# Reshaping a nanobody's interface with a halobacterial integrase

The starting design was a nanobody that sat against a mostly helical surface of a site-specific integrase from Halobacteria, using its CDR2 and CDR3 loops. All structures and binding outcomes here were computed, not measured.

Target: MGVYKQLADVPESDRLETYAAEYEGQDTWTEFLEMYLFERYNSDRFKEDARRAGRYWKAHMETCGRHHALATPEDVETWMAALLDRVQVKTAYNSYWVRVERFYWWLQWHTDHPHVYHPPLIAAAAGGAAGTVWEEKISRGRDTDNA

Starting nanobody: EVQLVESGGGLVQAGGSLRLFCAASGFTSNLYLTAWLRQAPGKRREWVADIILGRYPAYADSVKDRFTISRDNAKNTVSLQMNSLKPEDTAIYFCARTRGFIPPTPPDDEGAYDYWGQGTQVTVSS

Structure prediction before any mutation:
Amino acid sequence: MGVYKQLADVPESDRLETYAAEYEGQDTWTEFLEMYLFERYNSDRFKEDARRAGRYWKAHMETCGRHHALATPEDVETWMAALLDRVQVKTAYNSYWVRVERFYWWLQWHTDHPHVYHPPLIAAAAGGAAGTVWEEKISRGRDTDNA
Amino acid sequence: EVQLVESGGGLVQAGGSLRLFCAASGFTSNLYLTAWLRQAPGKRREWVADIILGRYPAYADSVKDRFTISRDNAKNTVSLQMNSLKPEDTAIYFCARTRGFIPPTPPDDEGAYDYWGQGTQVTVSS
């Protein structure tokens, strides 16, 4: 679990935007895949789906002007809103949400990353498109390890 | 109004190289994913490569390390450099785009592409 559940409670020095210089040029998504995700799930289809989600997440974050490891909750909301305009909630959850949720969970528990809050979960708590996709997770009756 | 036009196809010996171009016109903004797909005689159309924002390429395993997709200095042109060509690369090559930058899943899902070129023939002789 994250240290903070609301962005307003996060000291400004701990806000992710303050780390932009440290992350410039870093492929943090590939680090996540290699250090965590592919050690747990290694089918060819799973790997390709994870890389595909990462490419989309990185591209979205580029249009937001932020590194893919340093999202605001609003960046996540905007991403989910764009997805729900084109795909079903189930697809947004299974193909995209689960992997980015897990990415930020891994960042929070990784000793070399300063993440003290979880932007996707904060966005979901505020409702909106992120909240809608989060309700799909709850309606399944359990968490899945499929990232 | 909107148009994708492929060029650069032709006949080449095995081991040779070709560079394909996909020229886009009539697009007003923000089409972020451009793909190359190919269709050999008697086979289904297969995904070859795509690129998002000109910076996030992906490749089919069969062409990895031999083909390079890139956006050239003229922003409305995406190219496919094809090196070490093999007879099995013989196909009609199609350029396709999505309206957004959501990668098709699967990438050869033809219904996920909003725009298509007419194709350019690549023939690799042994």
């Amino acid at each position: 679990m994250g240290v903070y559940k609301q962005l307003a409670d996060v000291p400004e020095s701990d806000r992710l935007e303050t780390y932009a210089a440290e992350y410039e040029g870093q492929d943090t998504w590939t680090e996540f895949l290699e250090m965590y995700l592919f050690e747990r799930y290694n089918s060819d289809r799973f790997k390709e789906d994870a890389r595909r989600a990462g490419r989309y997440w990185k591209a979205h974050m580029e249009t937001c002007g932020r590194h893919h490891a340093l999202a605001t909750p609003e960046d996540v909301e905007t991403w989910m809103a764009a997805l729900l305009d084109r795909v079903q909630v189930k697809t947004a959850y299974n193909s995209y949400w689960v992997r980015v949720e897990r990415f930020y969970w891994w960042l929070q528990w990784h000793t070399d990353h300063p993440h003290v809050y979880h932007p996707p979960l904060i966005a979901a708590a505020a409702g909106g498109a992120a909240g809608t996709v989060w309700e799909e997770k709850i309606s399944r009756g359990r968490d899945t390890d499929n990232a | 109004e909107v148009q994708l036009v492929e060029s650069g196809g032709g006949l080449v010996q095995a081991g040779g190289s070709l560079r394909l171009f996909c020229a886009a016109s009539g697009f007003t903004s923000n089409l972020y994913l451009t793909a190359w797909l190919r269709q050999a005689p008697g086979k289904r159309r297969e995904w070859v490569a795509d690129i998002i924002l000109g910076r996030y390429p992906a490749y089919a395993d069969s062409v990895k390390d031999r083909f390079t997709i890139s956006r050239d200095n003229a922003k409305n042109t995406v190219s496919l450099q094809m090196n070490s060509l093999k007879p099995e690369d013989t196909a009609i090559y199609f350029c396709a785009r999505t309206r957004g930058f959501i990668p098709p899943t699967p990438p050869d899902d033809e219904g996920a592409y909003d725009y298509w070129g007419q194709g350019t023939q690549v023939t690799v002789s042994s």

Numbering runs sequentially along each chain and follows no antibody scheme. Both chains had an R55 and a Y56, so target residues are always marked as such.

In CDR2, D50 formed a salt bridge with target R55, and the binder's own R55 formed one with target E62. I52, L53, Y56 and A58 lay along the target helix bearing those charges. In CDR3, F101, I102 and P103 gathered around target Y56, while D114 paired with target R86.

## CDR2 along the target helix

The first variant combined I51V and Y56T. I51 had no steady partner on the target, whereas binder Y56 rested against target K58 and A59, hydrogen-bonded to target E62 and made a backbone hydrogen bond with target R55. In terms of predicted binding, the pair was a large step backward from the start. No reliable pose emerged. Threonine keeps a hydroxyl but probably lacks the reach and flat surface of tyrosine, although I51V may have contributed.

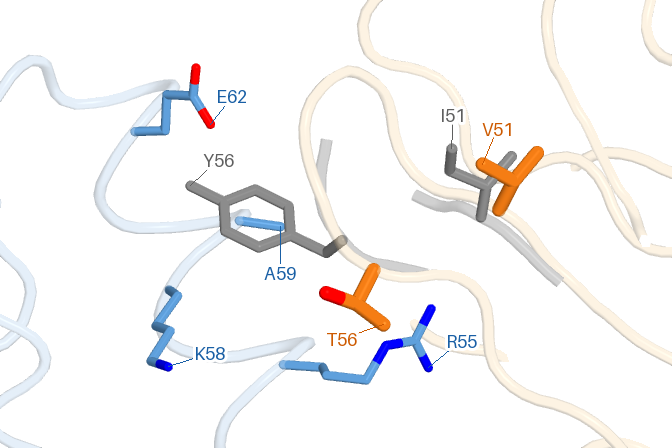
Y56T and I51V near target R55, K58, A59 and E62, with old side chains in gray, new ones in orange and target residues in blue. The close-ups each come from a single predicted structure, whose polar contacts are dashed; the text counts only contacts that most of the models share.

Next, Y56H came with I102L, which replaced an isoleucine lying against target Y56 and R86. Per the model, these swaps probably impaired recognition severely, and the nanobody could not be placed with confidence. Both look conservative, but histidine is shorter than tyrosine and leucine branches differently from isoleucine, so either could have spoiled the fit.

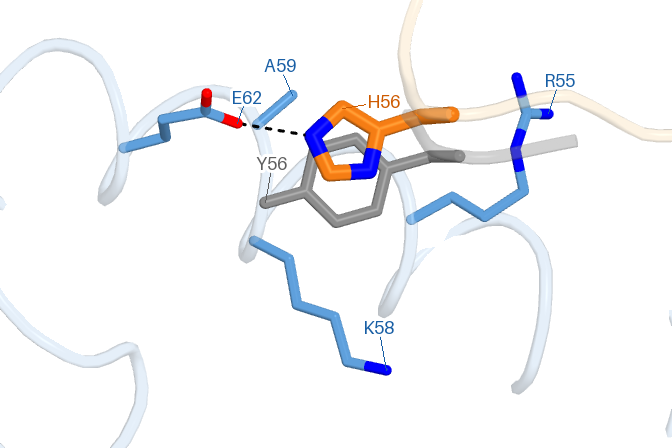
Y56H beside target R55, K58, A59 and E62.

A58V and P107N changed an alanine tucked against target R55 and a proline that grazed target R52. With both swaps, engagement was predicted to be greatly impaired. There was no dependable pose to inspect. Valine may have crowded the arginine, or losing the proline may have loosened CDR3.

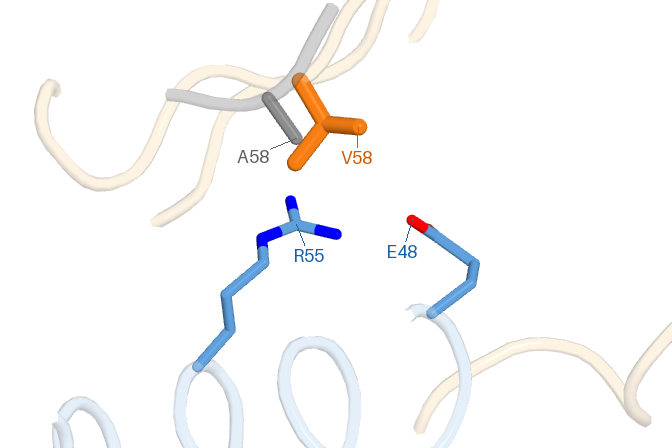
A58V with target E48 and R55.

## The CDR3 prolines and the flanking CDR2 contacts

Another variant changed those same positions with A58E and P107W, and added P103Q at a proline resting on target Y56. The result was a loss in predicted affinity. E58 still lay against target R55, Q103 met target R52 and hydrogen-bonded to target R55, and W107 found no lasting partner. Binder R99 also came close to the like-charged target R86. That repulsion and the lost packing on target Y56 may have outweighed the new hydrogen bond.

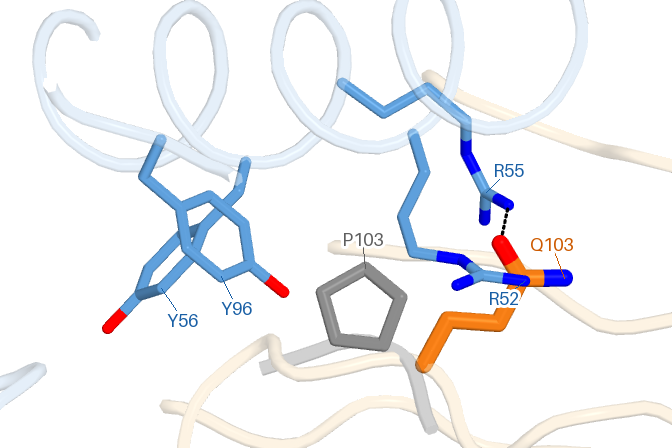
P103Q among target R52, R55, Y56 and Y96.

P104A alone replaced a proline with no consistent target contact. For modelled binding, it was neither a gain nor a loss, and the start remained the best design so far. A104 brushed target R86 and V87. I102 traded its packing on target R86 for a backbone hydrogen bond, and I52 took over from F101 against target Y56. These exchanges may have roughly cancelled.

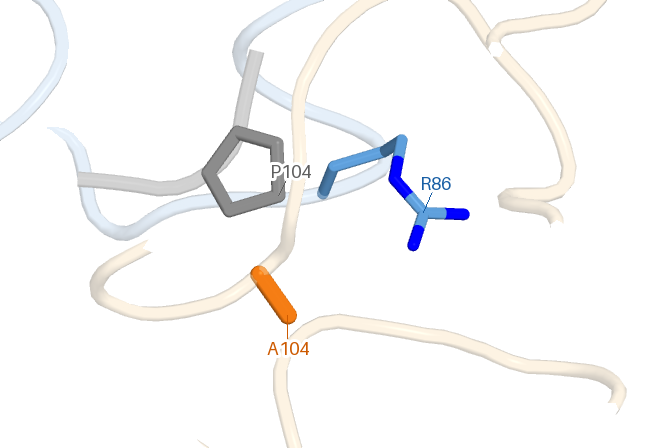
P104A near target R86, with the old binder laid onto the new pose.

D50S, Y56N and R99N together replaced the acid paired with target R55, the tyrosine on the helix and an arginine at the edge of target R86. The model indicated that recognition was probably much weaker, and it offered no convincing pose. Giving up a salt bridge and an aromatic ring at once is a plausible cause, though their shares could not be separated.

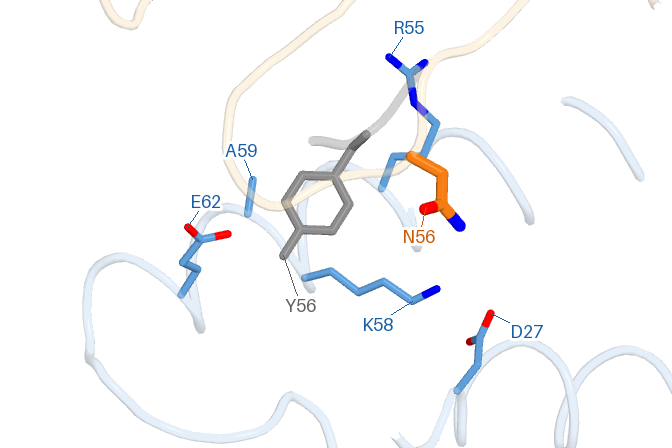
Y56N near target R55, K58, A59 and E62, with the variant laid onto the earlier design's pose.

L53D and T105L altered a leucine lying against target A59 and E62 and a threonine that skimmed target Y96. Once the binder took on this pair, its expected engagement fell sharply, and its placement became uncertain. An aspartate at 53 would remove nonpolar contact and could repel target E62, while the larger leucine at 105 may have been hard to accommodate.

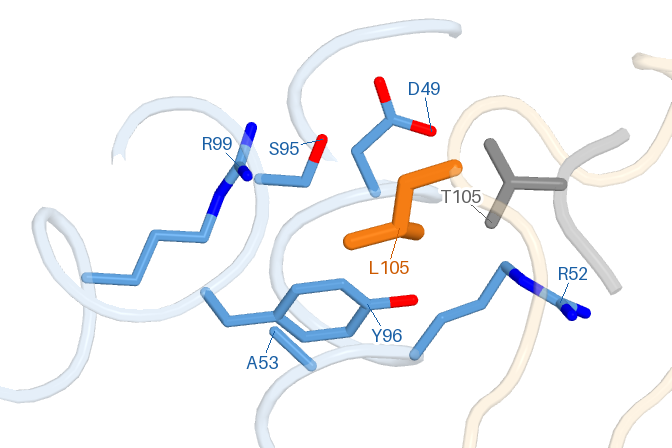
T105L with nearby target residues, including R52, S95 and Y96.

P104A then returned alongside P57T, which replaced a CDR2 proline in faint contact with target R55. This variant brought a gain in predicted affinity and became the best design so far. T57 touched target R55 just as lightly, and A104 again brushed target R86 and V87. I102 gained packing on target W79 and a backbone hydrogen bond to target R86. I52 shifted from target R55 to target Y56, F101 left that tyrosine, and binder Y56 lost its backbone hydrogen bond. Since P104A alone had been neutral, P57T apparently mattered, by itself or in combination, perhaps by letting the loops settle differently.

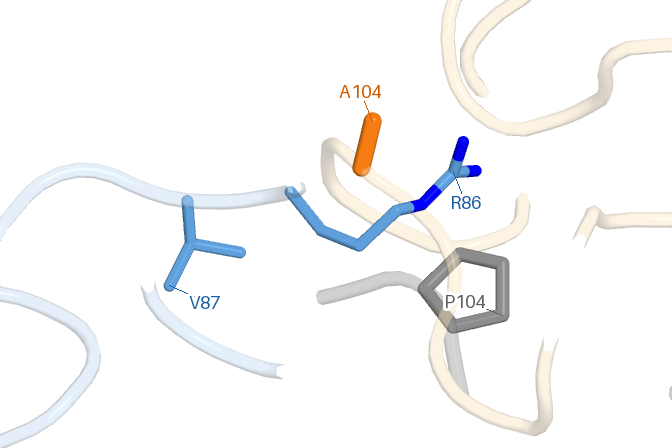
P104A beside target R86 and V87, with the old binder superimposed on the new pose.

## The aromatic side chains around target A59

On that background, F101L replaced a ring that now lay against target A59, H60 and T63. In terms of predicted binding, it was an improvement, and it was carried forward. L101 retained only the contact with target A59, so the contacts alone did not explain the gain. A smaller side chain may have fitted against the helix with less strain.

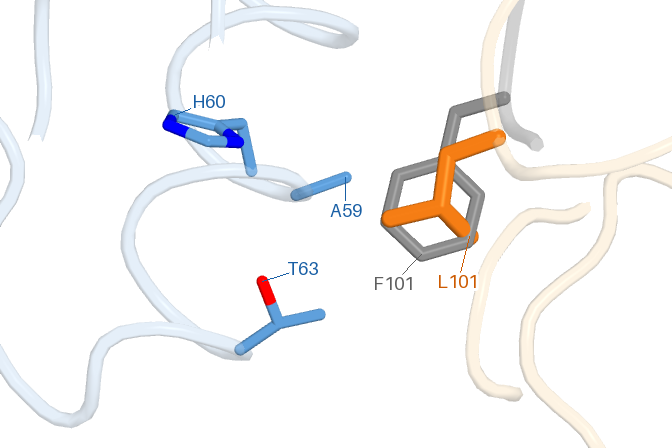
F101L facing target A59, H60 and T63.

Y56A, A104W and A112E followed. Binder Y56 spanned target R55, K58, A59 and E62, while both alanines lightly touched target R86, with A104 also near target V87. According to the model, the trio probably did great harm to recognition, leaving no trustworthy pose. Every variant lacking the tyrosine had fared similarly, which suggests it was an anchor. It was never swapped alone, however, and here the bulky tryptophan or the added charge could also have hurt.

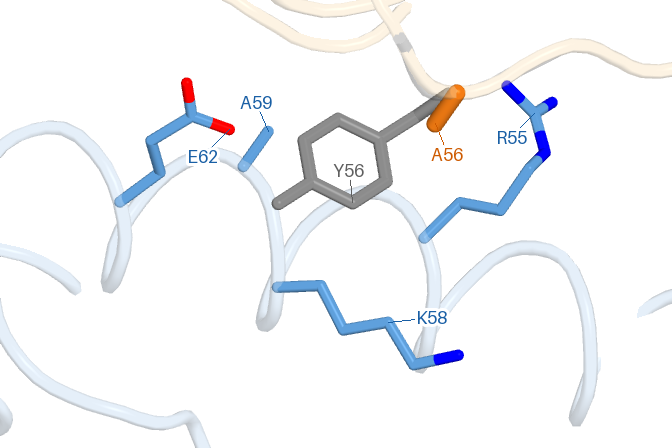
Y56A near target R55, K58, A59 and E62, with the variant placed on the earlier design's pose.

## The salt bridges and neighboring loop positions

The next variant carried G54S, R55K and T105G. Of the old residues, only binder R55 had a steady contact, its salt bridge with target E62. With these swaps, engagement was predicted to be enhanced, and all three joined the best design so far. K55 kept the bridge, while S54 and G105 had no regular partners. The contacts offered no explanation, though a change in loop shape or flexibility is possible.

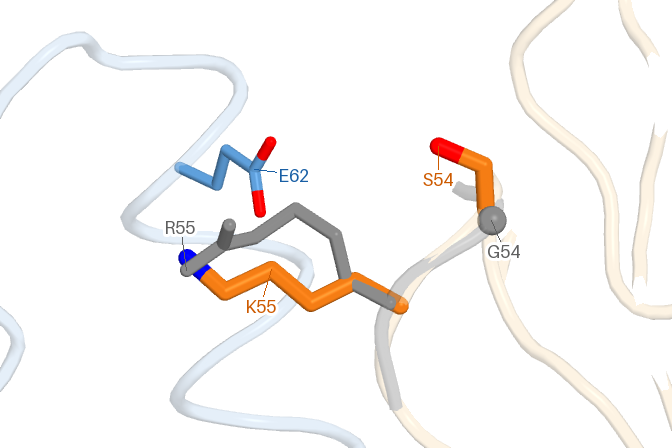
R55K and G54S near target E62.

K55R then put arginine back in place of the lysine paired with target E62. Predicted affinity came out about level, and lysine stayed. The arginine formed the same bridge, so either positive side chain seemed to serve. This points to G54S, T105G or both as the source of the preceding gain.

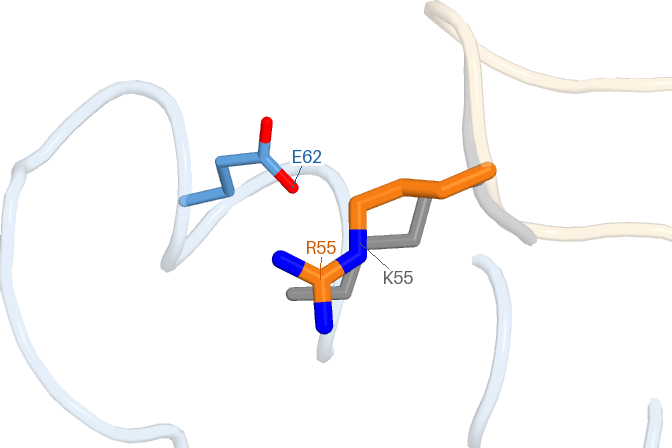
K55R opposite target E62.

A104G removed the methyl group from a residue on the fringe of target R86 and V87. For computed binding, this was neither an advance nor a setback, and alanine was retained. G104 made the same light contacts, and A112 gained a backbone hydrogen bond to target R86. The methyl group probably contributed little.

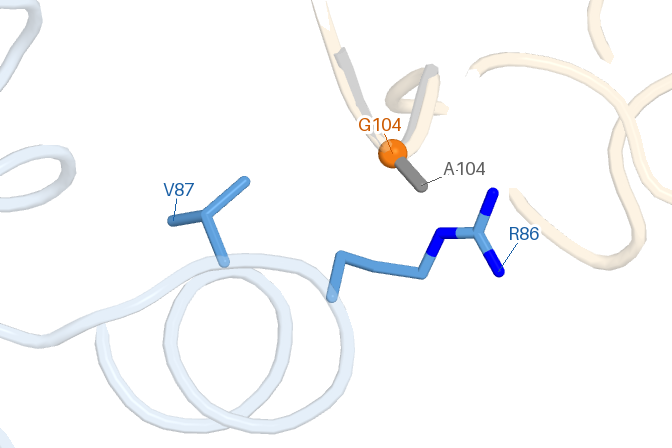
A104G next to target R86 and V87.

K55N and D114Q put neutral amides in place of the residues paired with target E62 and R86, respectively. Per the model, they probably impaired recognition, and neither was kept. N55 only just reached target E62, and Q114 had no stable contact. L53 picked up target T63, while L101 lost target A59. Losing the charge pairs was the likely cause, although neither was tested separately.

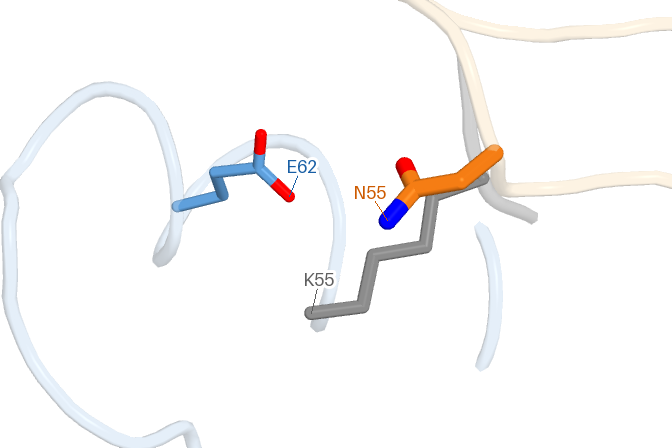
K55N near target E62.

D50Q neutralized the aspartate bridging to target R55. With this swap, the binder's engagement was expected to weaken, and aspartate stayed. Q50 still hydrogen-bonded to the arginine, suggesting that a neutral hydrogen bond could not replace the attraction between opposite charges.

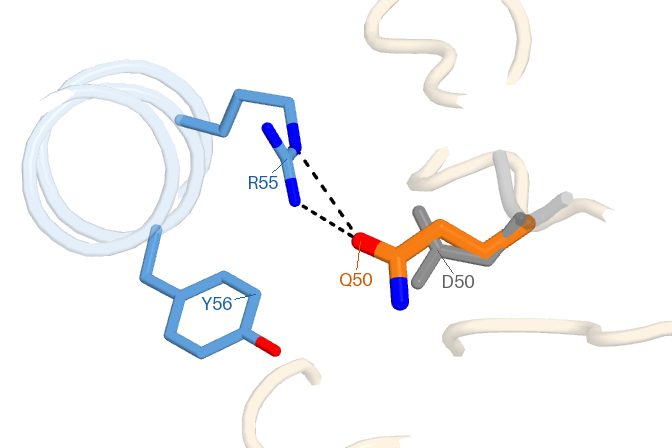
D50Q with target R55 and Y56.

## The interface as a whole

The best design overall carried G54S, R55K, P57T, F101L, P104A and T105G. It had a confidently modelled interface and was predicted to bind far better than the start.

Final nanobody: EVQLVESGGGLVQAGGSLRLFCAASGFTSNLYLTAWLRQAPGKRREWVADIILSKYTAYADSVKDRFTISRDNAKNTVSLQMNSLKPEDTAIYFCARTRGLIPAGPPDDEGAYDYWGQGTQVTVSS

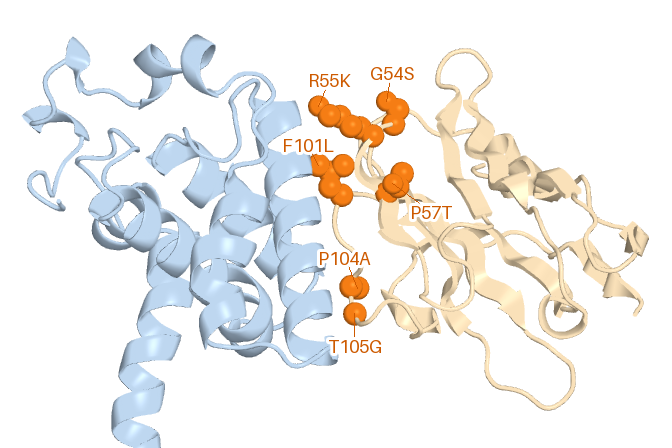
The final complex, with the target in pale blue, the binder in pale orange and side chains that differ from the start as orange spheres.

The predictions favored a binder that answered this target's charges: aspartate at 50 for target R55, lysine or arginine at 55 for target E62, and aspartate at 114 for target R86. The case for D50 was the cleanest, since it was changed alone. They also favored close packing on the helix around target A59, supplied by I52, L53, Y56 and a small A58, with leucine preferred to phenylalanine at 101. I102 and P103 covered target Y56, with I102 also reaching target W79 and L83. At 104, alanine and glycine served about equally.

The changes to avoid were neutralizing the salt bridges and, on the evidence of combined swaps only, replacing binder Y56, placing an acid at 53, or adding bulk at 58 or within CDR3 positions 103 to 107.